# Editing an antibody Fv against a bacterial peptidoglycan binding-like domain-containing protein

The starting design was an antibody Fv whose heavy and light chains are each numbered sequentially here. All structures and binding outcomes were computed, not measured.

Target: MTHFDDFAQCDYFSENSAQTLRAIGWLSNAKAFPTGPIDSKTFSKLKELLNAPWQPVVFAGVHNCDLCQFDPPCGHVNLFVPNGSIIFVCPELIVHYIAAHHYRPPHDFLSAVKDCPNTRTMQYKKRLLESGGRTLLPKAG

Starting design: VH: EVQLVESGGGLVQPGGSLRLSCAASGYSISNYSIHWVRQAPGKGLEWVGYNNASQGTTNYNEKFKGRFTISSDKSKNTAYLQMNSLRAEDTAVYYCSRRRYYNGLAYWGQGTLVTVSS VL: DIQMTQSPSSLSASVGDRVTITCRASQAIENNLAWYQQKPGKAPKLLIYSASYLDTGVPSRFSGSGSGTDFTLTISSLQPEDFATYYCQESFKAPATFGQGTKVEIK

The Fv straddled a loop and neighboring helices. Both chains surrounded the target's Phe70, while heavy Ser33, His35 and Arg99 hydrogen-bonded to target Asp71. CDR-H3 and CDR-L2 lay against the helices.

## Light Ser50Asp/Lys93Ser

Light Ser50 rested on target Ala99, and light Lys93 grazed target Gln69 and Phe70. The model expected binding to fall. Asp50 only brushed the helix end, and heavy Tyr102 lost target Val95 and His96. A carboxylate may sit poorly beside these largely nonpolar residues.

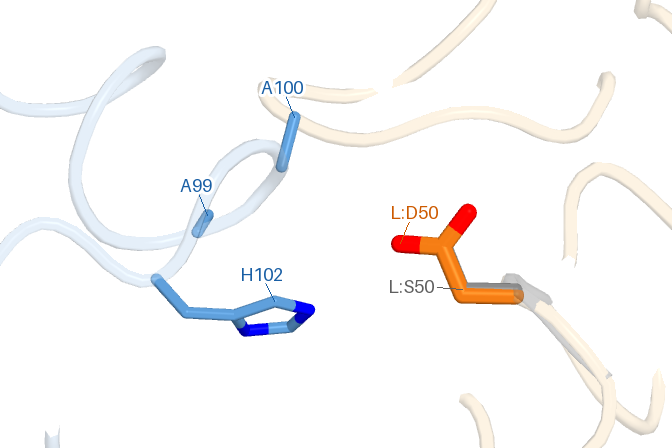
Light Ser50Asp near target Ala99, Ala100 and His102, with the old binder overlaid on the new pose (old side chain gray, new orange, target blue). Dashes in these pictures mark polar contacts in a single prediction; the description keeps to bonds found in a majority of the models.

## Light Ser50Lys/Phe92Thr

Light Ser50 lay against target Ala99, and light Phe92 against target Gln69. Per the model, this pair probably lowered affinity sharply. Lys50 hydrogen-bonded to the target's Ala100 backbone, but the pose shifted, Thr92 made little contact, and heavy Arg99 lost its salt bridge to target Asp71. Those losses likely outweighed the new bonds.

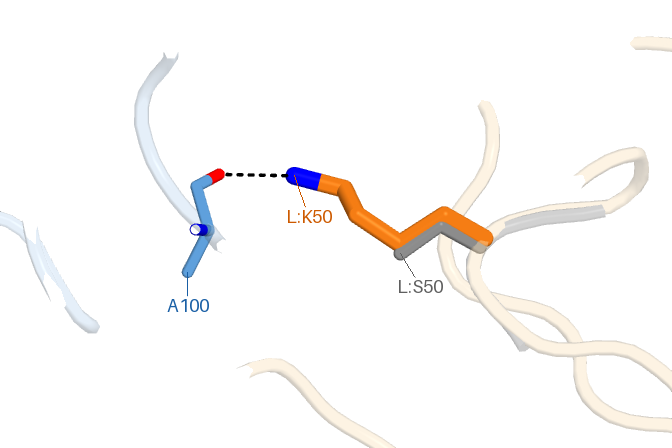
Light Ser50Lys beside target Ala100, with the old binder overlaid on the new pose.

## Heavy Arg99Asn and light Asn31His

Heavy Arg99 formed a salt bridge with target Asp71, and light Asn31 bonded to the target's Ala99 backbone. Next to the starting design, this mutant was predicted to bind worse. Asn99 offered Asp71 only a neutral hydrogen bond, while His31 traded its backbone bond for packing on target His102. Either loss could have mattered.

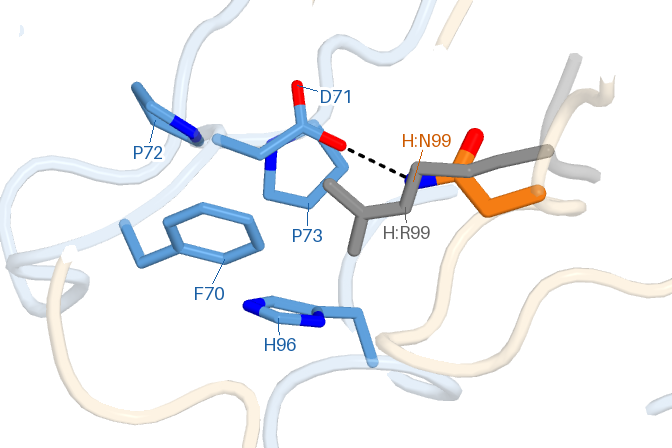
Heavy Arg99Asn near target Asp71, Pro73 and His96.

## Heavy Asn52Arg and light Ala94Gly

Heavy Asn52 had no steady contact, and light Ala94 touched target Phe70. The predicted effect was favorable for binding, and this became the best design so far. Arg52 formed a salt bridge with target Asp71 and bonded to the Pro72 backbone, while Gly94 barely reached Phe70. The added polar contacts may have helped, though neither edit was tested alone.

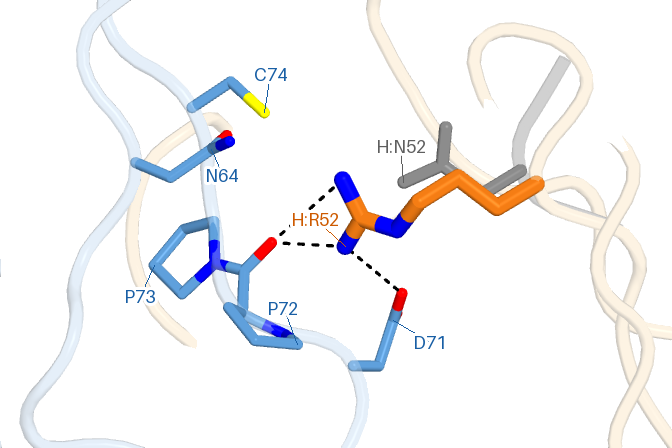
Heavy Asn52Arg near target Asn64, Asp71 and Pro72.

## Heavy Tyr101Leu and light Phe92Tyr

Heavy Tyr101 lay on target Glu92 and Val95, while light Phe92 now only skimmed target Gln69 and Phe70. The model expected binding to hold, and the edits were not kept. Leu101 exchanged Val95 for target Leu93, apparently an even trade, and Tyr92 stayed peripheral.

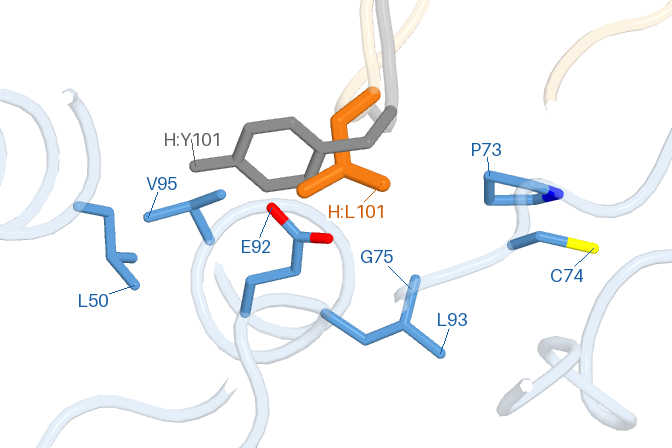
Heavy Tyr101Leu near target Glu92, Leu93 and Val95.

## Heavy Asn31Arg/Gln55Leu/Tyr101Leu/Tyr102Pro

Heavy Asn31 bonded to target His76, and heavy Gln55 grazed target Asn64. Heavy Tyr101 touched target Glu92 and Val95, and heavy Tyr102 touched target Lys47, Val95 and His96. Per the model, the combination probably boosted affinity, and all four edits were carried forward.

Leu101 nestled among target Pro73, Glu92, Leu93 and His96. Pro102 kept the Lys47 and Val95 contacts and added a backbone hydrogen bond to His96. Arg31 only packed against His76, and Leu55 had no steady partner. Proline may have shaped CDR-H3 to seat the leucine better, but the credit belongs to the set.

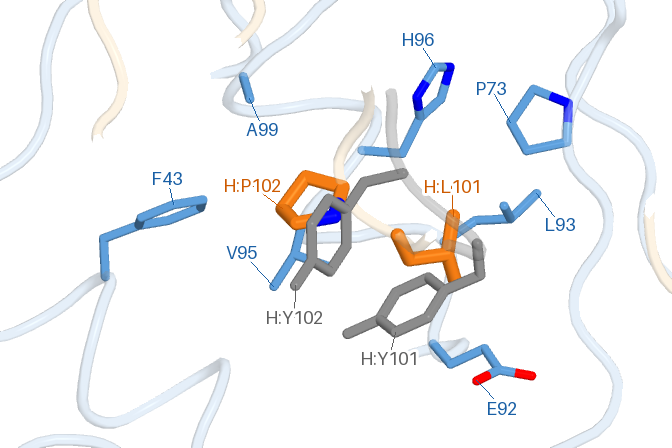
Heavy Tyr101Leu/Tyr102Pro near target Pro73, Leu93, Val95 and His96.

## Heavy Arg31Lys/Asn103Tyr and light Tyr53Phe/Lys93Ile

Heavy Arg31 touched target His76, and heavy Asn103 brushed target Ala100. Light Tyr53 covered target Phe43 and Ala99, and light Lys93 met target Gln69. Compared with the best design so far, this mutant was predicted to bind worse. Tyr103 reached target Pro73 and His96, and the other replacements kept their partners, so the contacts did not explain the decline.

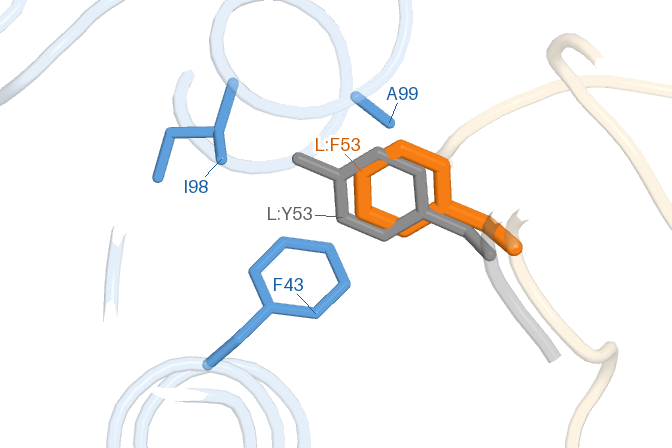
Light Tyr53Phe near target Phe43, Ile98 and Ala99.

## Heavy Ser33Lys and light Lys93Gln

Heavy Ser33 hydrogen-bonded to target Asp71, and light Lys93 leaned on target Gln69. The computed effect was strongly unfavorable for binding. Gln93 bonded to Gln69, and Lys33 took over the Asp71 salt bridge and target Pro72 backbone bond from heavy Arg52. Heavy His35 also lost target Phe70. A long cation probably crowded this already arginine-rich site.

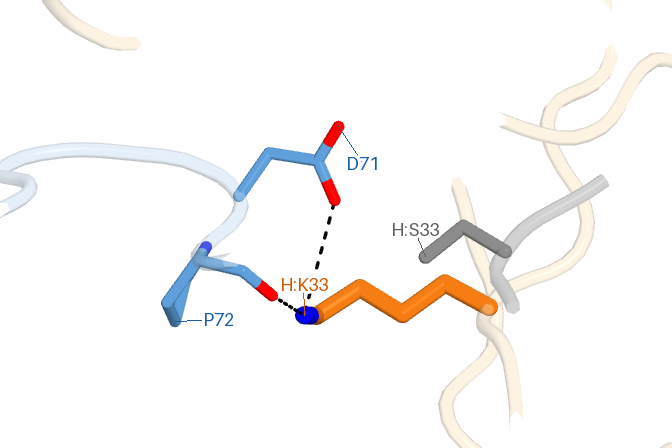
Heavy Ser33Lys beside target Asp71 and Pro72.

## Heavy Pro102Leu and light Gly94Pro

Heavy Pro102 contacted target Lys47, Val95 and His96, while light Gly94 hardly touched target Phe70. The model expected binding to stay about level, so neither edit was adopted. Leu102 kept only Val95, but Pro94 packed against Phe70 and heavy Arg31 gained a salt bridge to target Glu92. Gains and losses may have canceled.

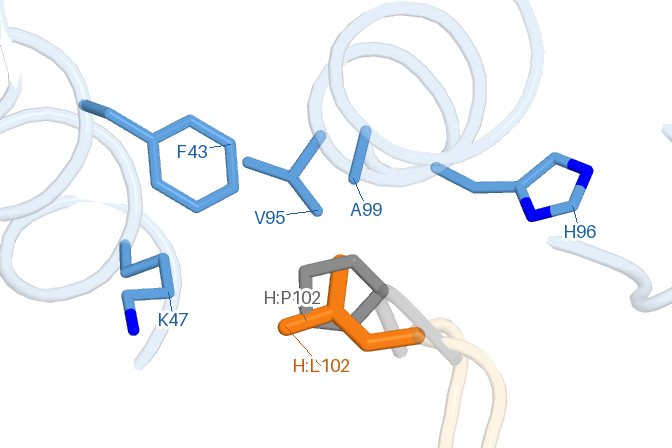
Heavy Pro102Leu near target Lys47, Val95 and His96.

## Heavy Leu101Thr and light Ser91Leu

Heavy Leu101 sat among target Pro73, Glu92, Leu93 and His96, and light Ser91 adjoined target Phe70. Per the model, these edits probably cut affinity substantially. Thr101 made no steady contact, heavy Pro102 lost its His96 bond, and Leu91 scarcely touched Phe70. Threonine was plausibly too short and polar, and leucine may have been too bulky at light 91.

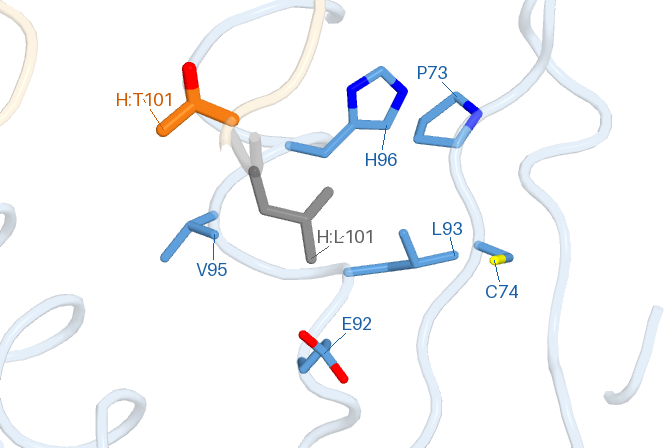
Heavy Leu101Thr near target Pro73, Glu92, Leu93 and His96.

## Heavy Ser33Asn/Leu101Phe and light Tyr49Gln/Ser50Lys

Heavy Ser33 bonded to target Asp71, and heavy Leu101 occupied the patch around target Leu93. Light Tyr49 bonded to target Lys47 and, with light Ser50, touched target Ala99. Against the best design so far, this mutant was predicted to bind far worse. The model could not place it reliably, so no contacts could be read. Disturbing the loop and helix contacts together may have been too much.

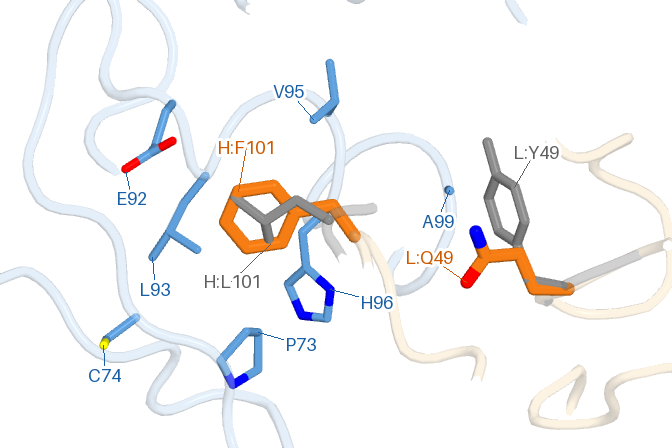
Heavy Leu101Phe and light Tyr49Gln near target Leu93, His96 and Ala99, with the mutant overlaid on the earlier design's pose.

## Heavy Arg31Lys/Arg52Asn

Heavy Arg31 rested on target His76, while heavy Arg52 engaged target Asp71 and Pro72. The predicted effect was roughly neutral for binding, and both arginines stayed. Lys31 kept His76, Asn52 now hydrogen-bonded to Asp71 and the Pro72 backbone, and heavy Tyr32 gained target Cys74 and His76. Position 52 therefore seemed not to need a charge in this background.

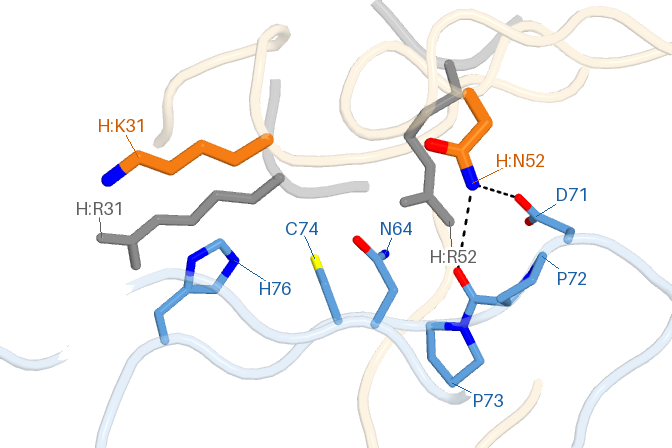
Heavy Arg31Lys/Arg52Asn near target Asp71, Pro72 and His76.

## Heavy Leu101Tyr and light Ala96Met

Heavy Leu101 spanned target Pro73, Glu92, Leu93 and His96, and light Ala96 touched target Phe70. The model expected binding to fall steeply. Tyr101 kept only Pro73, heavy Pro102 lost target Lys47 and its His96 bond, and Met96 still touched Phe70. Tyrosine had served at 101 earlier, so it may fit poorly beside proline, or methionine may have crowded the Phe70 site.

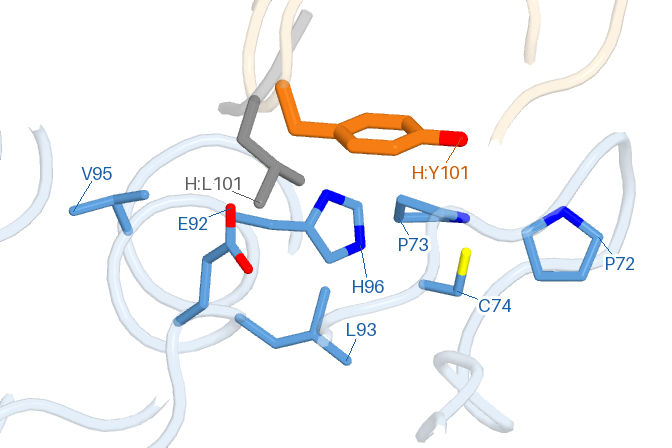
Heavy Leu101Tyr near target Pro73, Glu92, Leu93 and His96.

## Heavy His35Lys and light Tyr53Val

Heavy His35 packed against target Phe70 and bonded to Asp71, while light Tyr53 covered target Phe43 and Ala99. Per the model, this mutant probably lost much of its affinity. Lys35 formed a salt bridge with Asp71 but gave up the packing, and heavy Ser33 lost its Asp71 bond. Val53 merely grazed target Phe43 and Lys47. An added charge apparently could not make up for losing both rings.

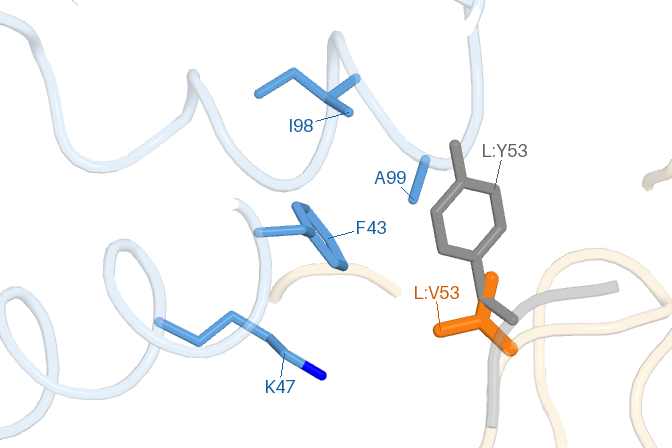
Light Tyr53Val near target Phe43, Lys47 and Ala99.

## The final design and what the target wants

The best design overall carried heavy Asn31Arg/Asn52Arg/Gln55Leu/Tyr101Leu/Tyr102Pro and light Ala94Gly. It was predicted to bind far better than the start, with a confidently modelled interface.

Final design: VH: EVQLVESGGGLVQPGGSLRLSCAASGYSISRYSIHWVRQAPGKGLEWVGYNRASLGTTNYNEKFKGRFTISSDKSKNTAYLQMNSLRAEDTAVYYCSRRRLPNGLAYWGQGTLVTVSS VL: DIQMTQSPSSLSASVGDRVTITCRASQAIENNLAWYQQKPGKAPKLLIYSASYLDTGVPSRFSGSGSGTDFTLTISSLQPEDFATYYCQESFKGPATFGQGTKVEIK

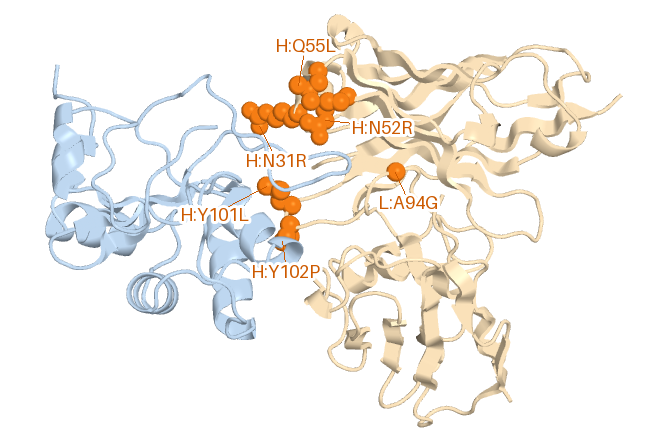
The final complex, with the target pale blue, the binder pale orange and side chains differing from the start as orange spheres.

Because edits always came in groups, the preferences at single positions are inferences. Around target Phe70, the predictions favored rings at heavy His35, Trp47 and Tyr50, with small residues at light 91 and 96. Target Asp71 suited hydrogen bonds from heavy Ser33 and His35, a salt bridge from heavy Arg99, and a donor, either arginine or asparagine, at heavy 52.

Along the helices, they favored heavy Leu101 against target Pro73, Leu93 and His96, followed by a nonpolar proline or leucine on target Val95. Around target Phe43, Lys47 and Ala99, they favored tyrosines at light 49 and 53, with a small, neutral serine at light 50.

They argued against charge at light 50, lysine at heavy 33 or 35, bulk at light 91 or 96, and threonine or an aromatic at heavy 101 beside Pro102. A new salt bridge did not improve predicted binding when it displaced existing contacts.